# Reshaping a nanobody against bleomycin resistance protein

Our target is the bacterial bleomycin resistance protein.

Here is its sequence: MLSDTAIPTLPSRDLDETIEFYSQLGFQVHFDPAPLNPYVILRRGTIELHFFQLLEIVPAESYGGCYLRVSDVDTLFSEFSEQCLPILGIPRLGTIEGKPWGMREFYVVDPSGNLIRVGQPIS

Here is the starting nanobody, numbered sequentially along the chain: DVQLQESGGGLVQAGGSLRLSCAASGSIRSFLLMGWWRQAPGKEREFVARISRRGHQVLADSVKGRFTISIDSAENTLALQMNRLKPEDTAVYYCFAIHGKRYWGQGTQVTVSS

Predicted starting complex, target first:
């Protein structure tokens, strides 16, 4: 059954770097038409992210990002924590916590500076 | 599935050289990325080097000028030439490849004595 969805399309300063980073987090390469089109599609279960090359990105100044609503944020956080990501700088893994808007969330900043927020309703 | 097997590790004195190899079960030219990470006792796994089908090589700053990464298509292997080794290079070295998903080898020990 197909349903309408929105899929994030994010900039990457280095698609090989992006592929390695997200592969470390359990994403798999679904589509990589290189070299003719510097664009990749990564999937983890039902989560799909698209990346286009933008070589001039300054990661600390990036505005890229998205929100991933997931069915089990704690398991996902545990799996990401096992990958020895830095806790400061870029890239990094943020802490998991409950938010006043009713979500339990953490975040990841990828090497290109994209902010990936990950959340699940508390109840 | 891709199977990766490292070889070439061992004990070497500081200043010496070792060449690690990683044999792959599938055609190495079809992989998007291949490379090496390492893990010293009590430390987190650390990136060492990668080479991609896109023609790009990246080495960690700590090994630039000392290590060289290459692919031997005829032997279907990835290599890491490690020169001017330091005690700080002591670690288990893991080969990885990206072909749809990420695959790891089982690791090979490199020990650099002073």

Every structure and every rise or fall in binding is a computed prediction, with no measurement to confirm it.

## Candidate 1

We begin with two swaps in the binder, L to Y at position 32 in CDR1 and R to I at position 102 in CDR3. The leucine rests against the target's V29 and D32, and the arginine against its Q24.

With these swaps, the complex is predicted to form far more readily, and we keep both. The tyrosine hydrogen bonds to the target's D16 and lies against its I19, D32 and P33, while the isoleucine meets its S23. Nearby, the binder's R53 takes over a salt bridge to target D32 from R54, and its S52 and R54 lose their bonds to target D16. A ring with a polar tip plausibly suits this mixed surface, though either swap could be responsible.

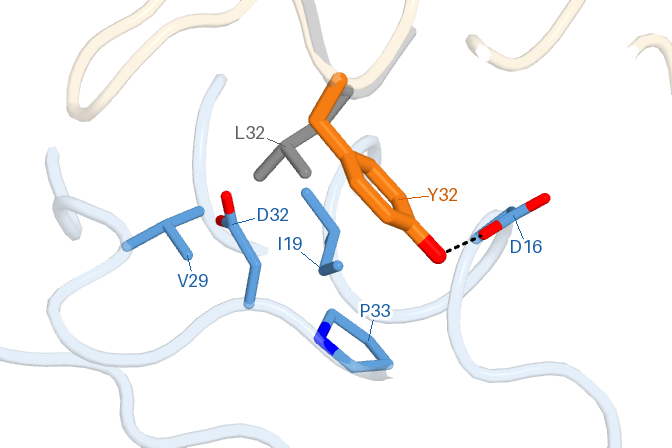
L to Y at position 32, with the old side chain gray, the new one orange, and target D16, I19, V29, D32 and P33 blue. The close-ups each come from a single predicted structure, whose polar contacts are dashed; a bond that most other predictions lack is treated as absent in the text.

## Candidate 2

Now take Y to I at position 32 and I to R at position 102. The tyrosine reaches from target D16 to P33, and the outgoing isoleucine touches target S23.

Swapped into the best design so far, the pair sharply impairs predicted binding. The binder's I32 reaches only target V29. Its R102 gains a salt bridge to target E20, which apparently cannot make up for the tyrosine's lost hydrogen bond and packing.

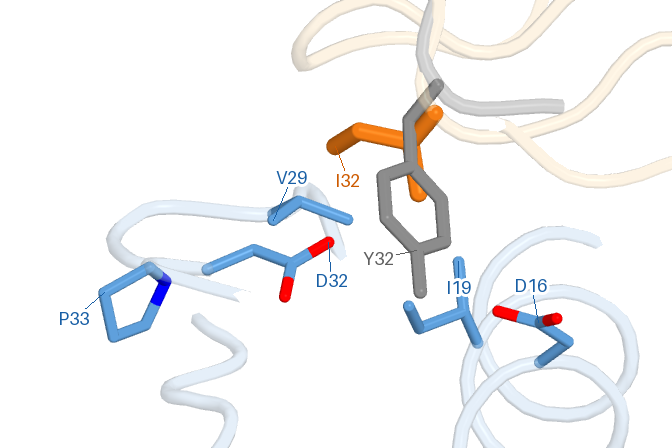
Y to I at position 32, beside target D16, I19, V29, D32 and P33.

## Candidate 3

In CDR3, we have G to Y at position 100 and K to Q at position 101. The glycine's backbone hydrogen bonds to the backbone of V29, on a target strand, and the lysine leans on neighboring Q28.

This variant is predicted to be a far worse binder than the best design so far. It cannot be placed reliably on the target, so we have no contacts to tell us which swap hurts.

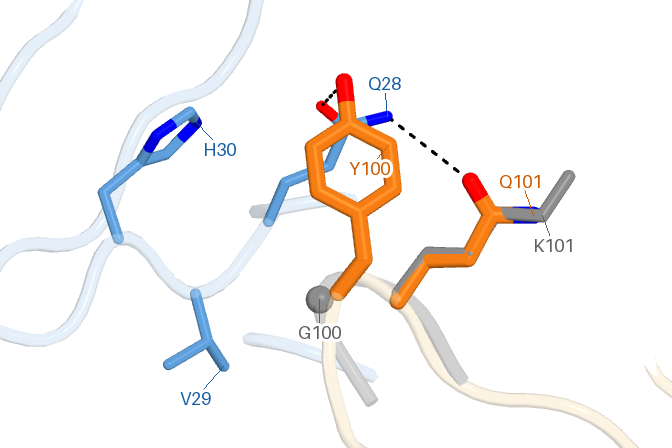
G to Y at position 100 and K to Q at position 101, near target Q28, V29 and H30.

## Candidate 4

Consider G to N at position 100 with I to R at position 102. The glycine pairs with the backbone of target V29, and the isoleucine sits against target S23.

After these swaps, the modelled complex forms much less readily, and its geometry is uncertain. Trading a compact hydrophobic side chain for a long charged one may unsettle the loop, but so might the asparagine.

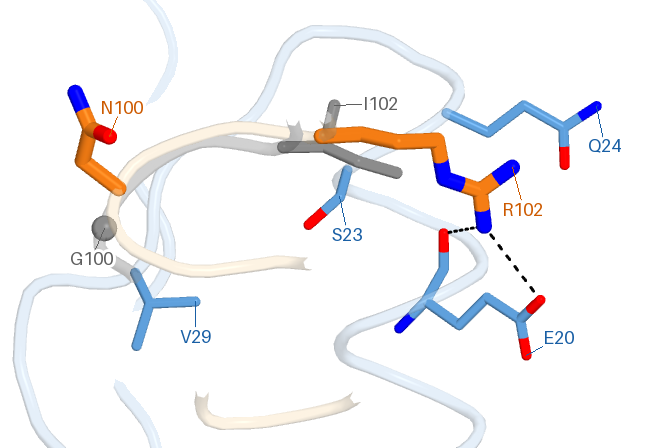
G to N at position 100 and I to R at position 102, with target E20, S23, Q24 and V29.

## Candidate 5

Next come R to K at position 50 in CDR2 and F to I at position 96 in CDR3. The arginine forms salt bridges with the target's D14 and E20 and touches its E17. The phenylalanine lies against that same E20.

Together, the swaps severely weaken predicted binding, leaving no dependable arrangement to inspect. Notice that lysine keeps the charge. It lacks arginine's broad, forked tip, which may be needed to span these acids, although the lost ring could matter too.

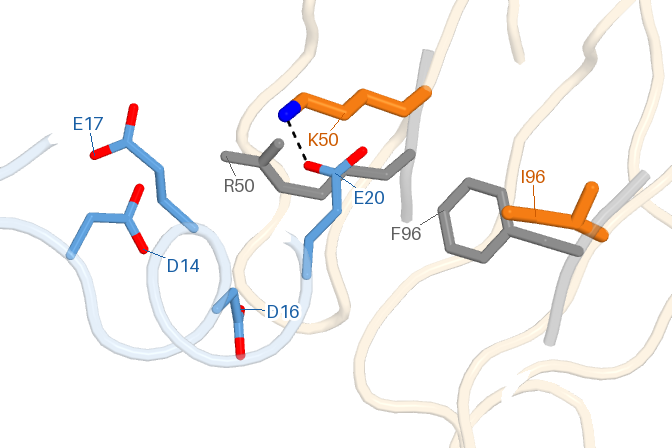
R to K at position 50 and F to I at position 96, facing target D14, D16, E17 and E20.

## Candidate 6

What about Y to F at position 32 and G to E at position 100? The tyrosine hydrogen bonds to target D16, and the glycine to target V29.

The variant is expected to bind far worse than the best design so far, and where it would sit is unclear. Phenylalanine has no hydroxyl to offer target D16, and glutamate brings negative charge toward an acidic surface. Either could contribute.

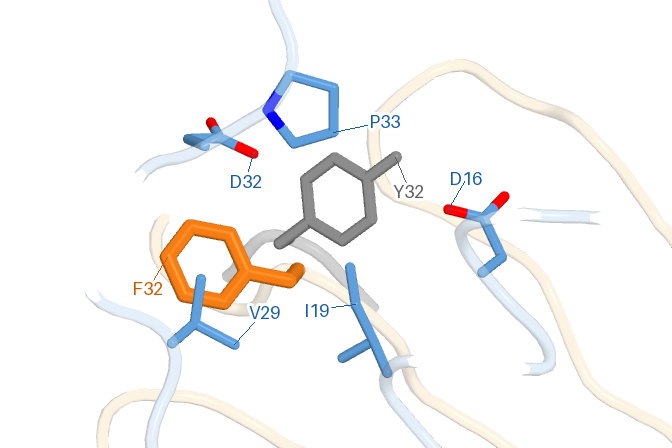
Y to F at position 32, among target D16, I19, V29, D32 and P33.

## Candidate 7

Here R to K at position 50 comes with F to N at position 96. Both original residues contact target E20, and the arginine also bridges to target D14.

With this pair, the complex is computed to form far less readily, and no clear binding mode emerges. So lysine fares poorly whether position 96 is polar or aliphatic. Since both versions also remove the phenylalanine, we cannot separate the causes.

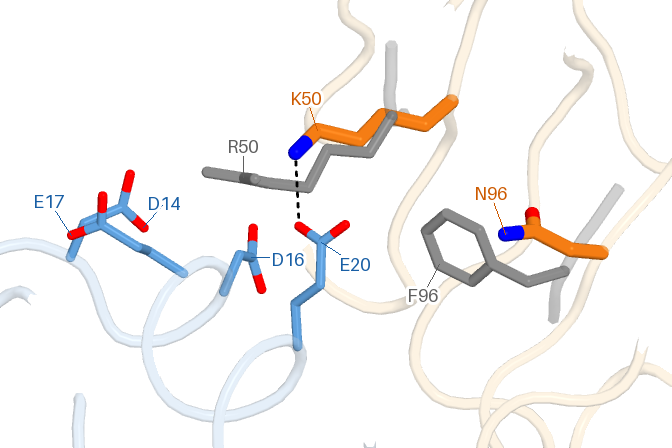
R to K at position 50 and F to N at position 96, opposite target D14, D16, E17 and E20.

## Candidate 8

Still working from candidate 1, we take R to Y at position 54 in CDR2 and G to Y at position 100. The arginine touches P35 in a target loop, and the glycine holds the backbone of target V29.

These swaps boost predicted binding, and both go forward. The binder's Y54 covers target A34 and P35. Its Y100 preserves the backbone bond and replaces K101 against target Q28. Added ring packing is a reasonable explanation. Remember that candidate 3 also has Y100, so the accompanying swap evidently matters.

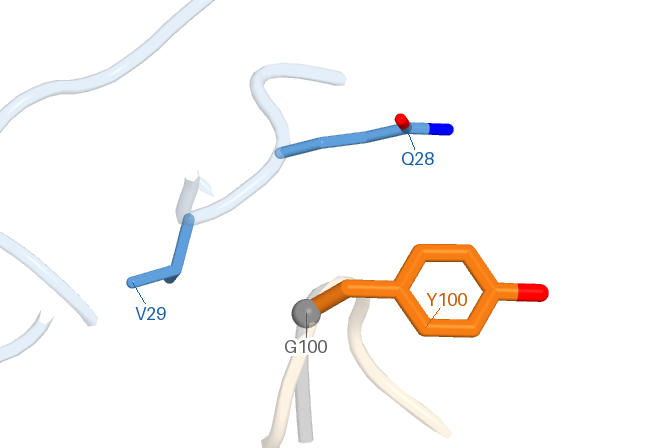
G to Y at position 100, alongside target Q28 and V29.

## Candidate 9

Now we have Y to V at position 32 and F to W at position 96. The tyrosine contacts the target's D16, I19, D32 and P33, and the phenylalanine its E20.

The prediction is a much poorer binder than the best design so far. Valine retains only target D32. Tryptophan still meets target E20, but the binder's W37 stops packing there, and its W104 leaves target Q24. Valine is probably too short to replace tyrosine, and the larger ring may disturb its neighbors.

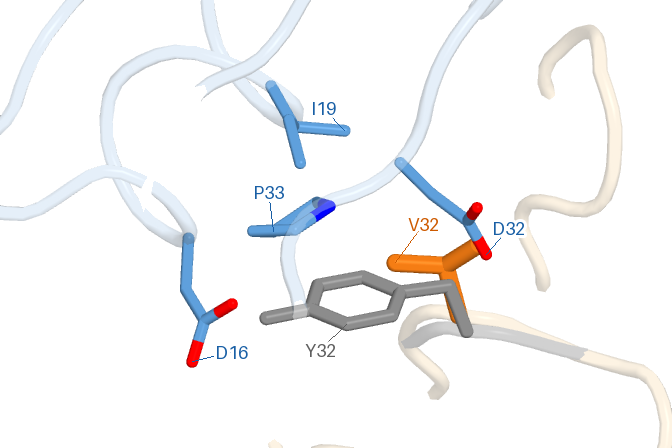
Y to V at position 32, with target D16, I19, D32 and P33.

## Candidate 10

Within CDR3, consider F to V at position 96 and I to L at position 98. Both original residues lie on a target helix, the phenylalanine at E20 and the isoleucine at I19 and E20.

Upon these swaps, the modelled complex forms far less readily, without a trustworthy placement. Both positions remain hydrophobic, which suggests that size and shape matter against this helix.

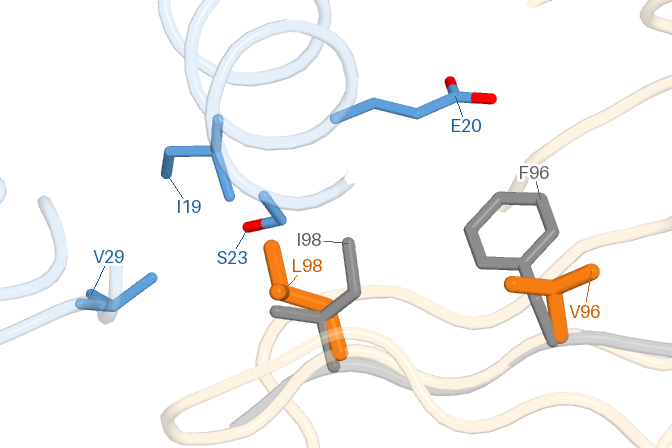
F to V at position 96 and I to L at position 98, overlaid on the earlier design's pose near target I19, E20, S23 and V29.

## Candidate 11

This time R to K at position 50 joins Y to R at position 100. The outgoing arginine bridges target D14 and E20, while the tyrosine lies along target Q28 and V29.

Introduced into the best design so far, the swaps greatly impair computed binding, and the new contacts are unresolved. The binder gains positive charge overall, so simple attraction to the acidic patch seems insufficient.

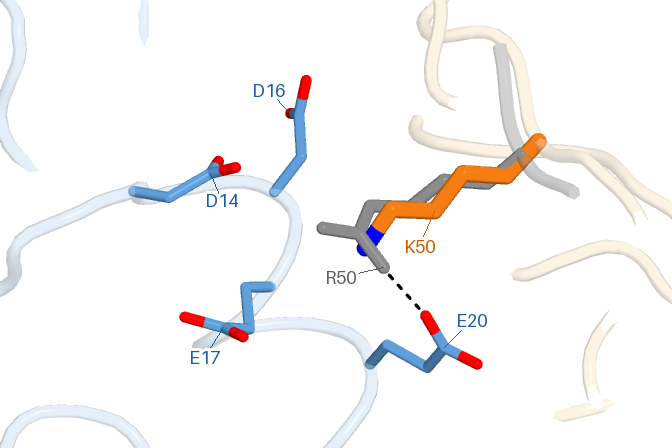
R to K at position 50, near target D14, D16, E17 and E20.

## Candidate 12

In CDR2, take S to Y at position 52 and Y to R at position 54. The serine only grazes target D16, and the existing tyrosine covers target A34 and P35.

This variant is predicted to bind far worse than the best design so far, and it finds no convincing fit. Earlier designs accommodate R54, so we might suspect crowding at position 52, though losing the ring at 54 may add to the cost.

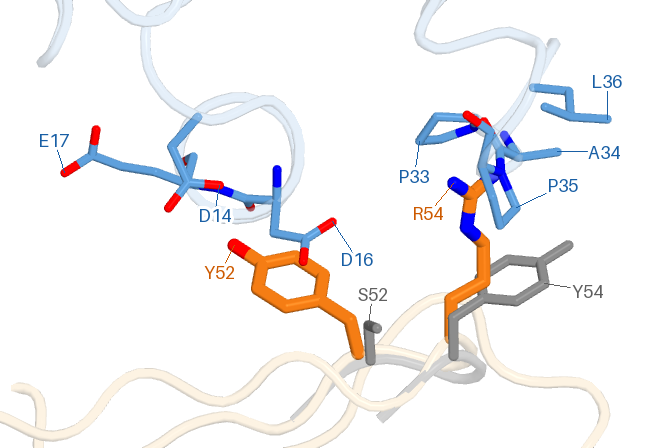
S to Y at position 52 and Y to R at position 54, superimposed on the earlier design's pose by target D14, D16, E17 and P33 through L36.

## Candidate 13

Next are L to S at position 33 in CDR1 and Y to W at position 100. The leucine rests on target D16, and the tyrosine engages target Q28 and V29.

With these swaps, the complex is expected to form much less readily. We lack a reliable structure to explain why. Serine may leave a gap, or tryptophan may be too bulky beside the strand.

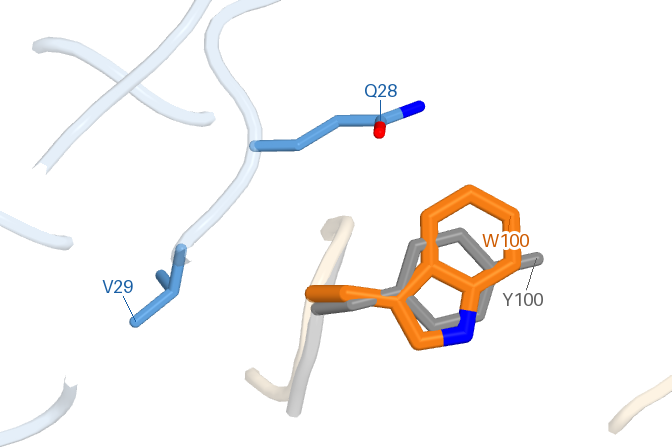
Y to W at position 100, placed on the earlier design's pose beside target Q28 and V29.

## Candidate 14

Now pair I to L at position 98 with Y to D at position 100. The isoleucine touches the target's I19 and E20, and the tyrosine its Q28 and V29.

The combination strongly reduces predicted binding and leaves the binder's placement in doubt. Leucine branches differently and may fit the helix less well, while aspartate replaces a broad ring with a small negative group. We cannot divide the blame.

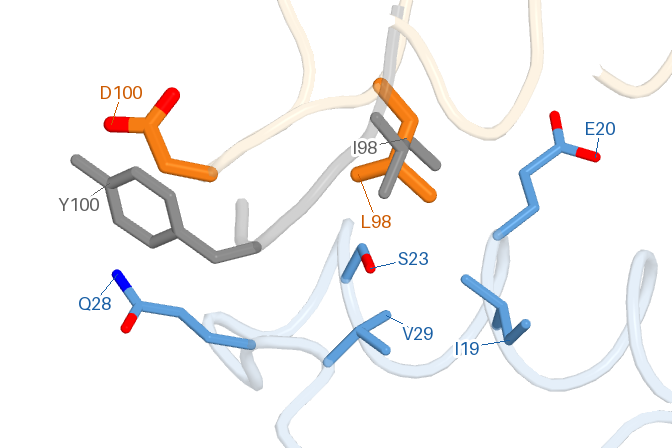
I to L at position 98 and Y to D at position 100, with target I19, E20, S23, Q28 and V29.

## Candidate 15

Back in CDR2, we have S to N at position 52 and V to A at position 58. The serine just brushes target D16, and the valine hardly reaches target D14.

This variant is predicted to be a better binder than the best design so far, and we carry both swaps forward. The asparagine packs against target D16 and hydrogen bonds to it, while the alanine makes no lasting target contact. The amide's extra reach probably helps, although we never see that swap alone.

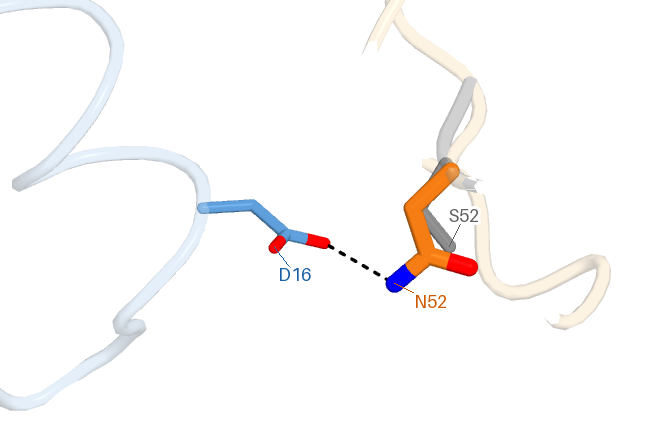
S to N at position 52, next to target D16.

## Candidate 16

From there, consider N to S at position 52 and Y to E at position 100. The asparagine bonds to target D16, and the tyrosine contacts target Q28 and V29.

After these swaps, the modelled complex forms less readily. Serine scarcely reaches target D16, and glutamate keeps the backbone bond to target V29 but loses Q28. Those losses likely outweigh a contact regained between the binder's I98 and target E20.

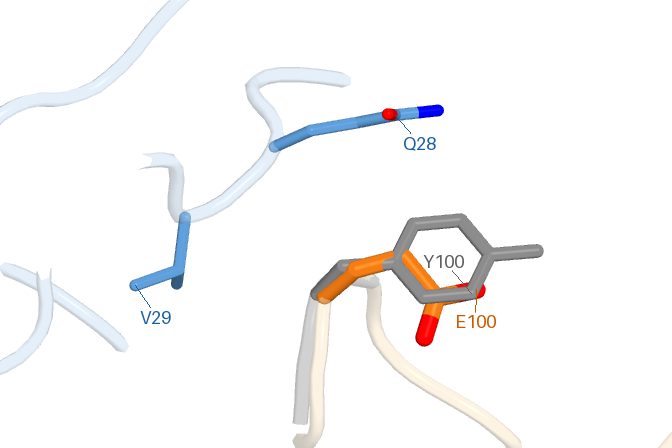
Y to E at position 100, beside target Q28 and V29.

## Candidate 17

Here we take R to N at position 50 and F to E at position 96. The arginine sits among the target's D14, D16, E17 and E20, and the phenylalanine against its E20.

Swapped into the best design so far, these severely impair predicted binding. No credible arrangement emerges, but chemistry offers a likely reason: we remove a positive charge and add a negative one beside a cluster of acids.

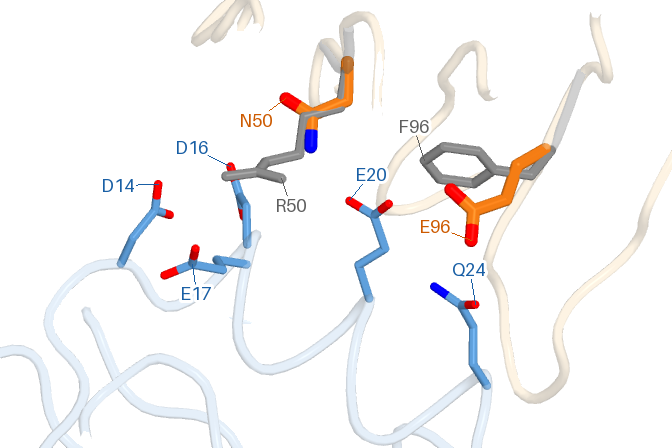
R to N at position 50 and F to E at position 96, overlaid on the earlier design's pose with target D14, D16, E17, E20 and Q24.

## Candidate 18

Now consider H to Q at position 99 and I to R at position 102, both in CDR3. The histidine skims target V29, and the isoleucine rests on target S23.

The variant is computed to be a worse binder than the best design so far. Glutamine only brushes the target's V29 and D32. Arginine shifts to target Q24, which the binder's W104 no longer touches, and the binder's F47 loses target E20. Arginine may be disturbing nearby packing, though the glutamine could contribute.

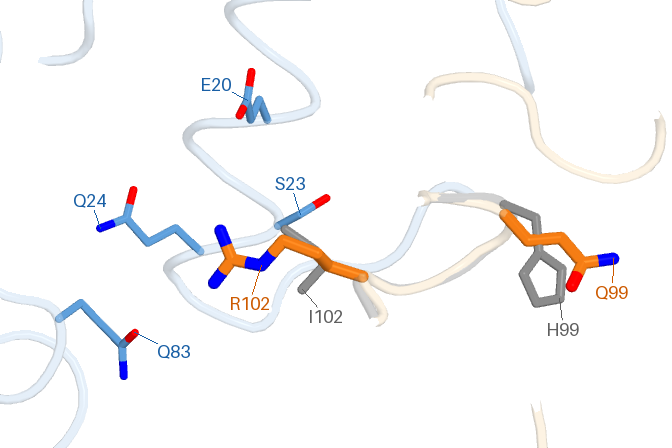
H to Q at position 99 and I to R at position 102, near target E20, S23, Q24 and Q83.

## What this target wants

The best design overall is candidate 15, predicted to bind far better than the starting nanobody. It carries Y32, N52, Y54, A58, Y100 and I102.

Here is its sequence: DVQLQESGGGLVQAGGSLRLSCAASGSIRSFYLMGWWRQAPGKEREFVARINRYGHQALADSVKGRFTISIDSAENTLALQMNRLKPEDTAVYYCFAIHYKIYWGQGTQVTVSS

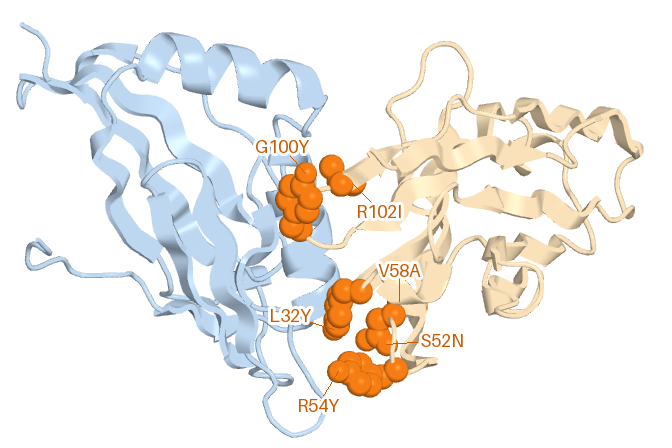
The whole final complex, with the target pale blue, the binder pale orange, and side chains that differ from the start as orange spheres.

So what do the predictions favor? At the target's acidic patch, they favor well-placed positive charges and hydrogen bond donors. The binder's R50 bridges target D14 and E20, its R53 pairs with target D32, and its Y32 and N52 bond to target D16. The framework joins in, with W37 and F47 at target E20, W104 at target Q24, and R45 bonding to target Q24 and Q83.

Around that patch, they favor close packing. The binder's F96, I98 and I102 follow the target helix, and its L33 rests on target D16. Its Y54 covers target A34 and P35, and its Y100 lies on target Q28 while holding the backbone of V29.

Because the swaps come in pairs, warnings about single positions remain inferences. Still, the predictions favor keeping tyrosine at 32 and arginine at 50, preserving the shapes at 96 and 98, and avoiding a bulky ring at 52, arginine at 102, and acidic side chains at 96 or 100.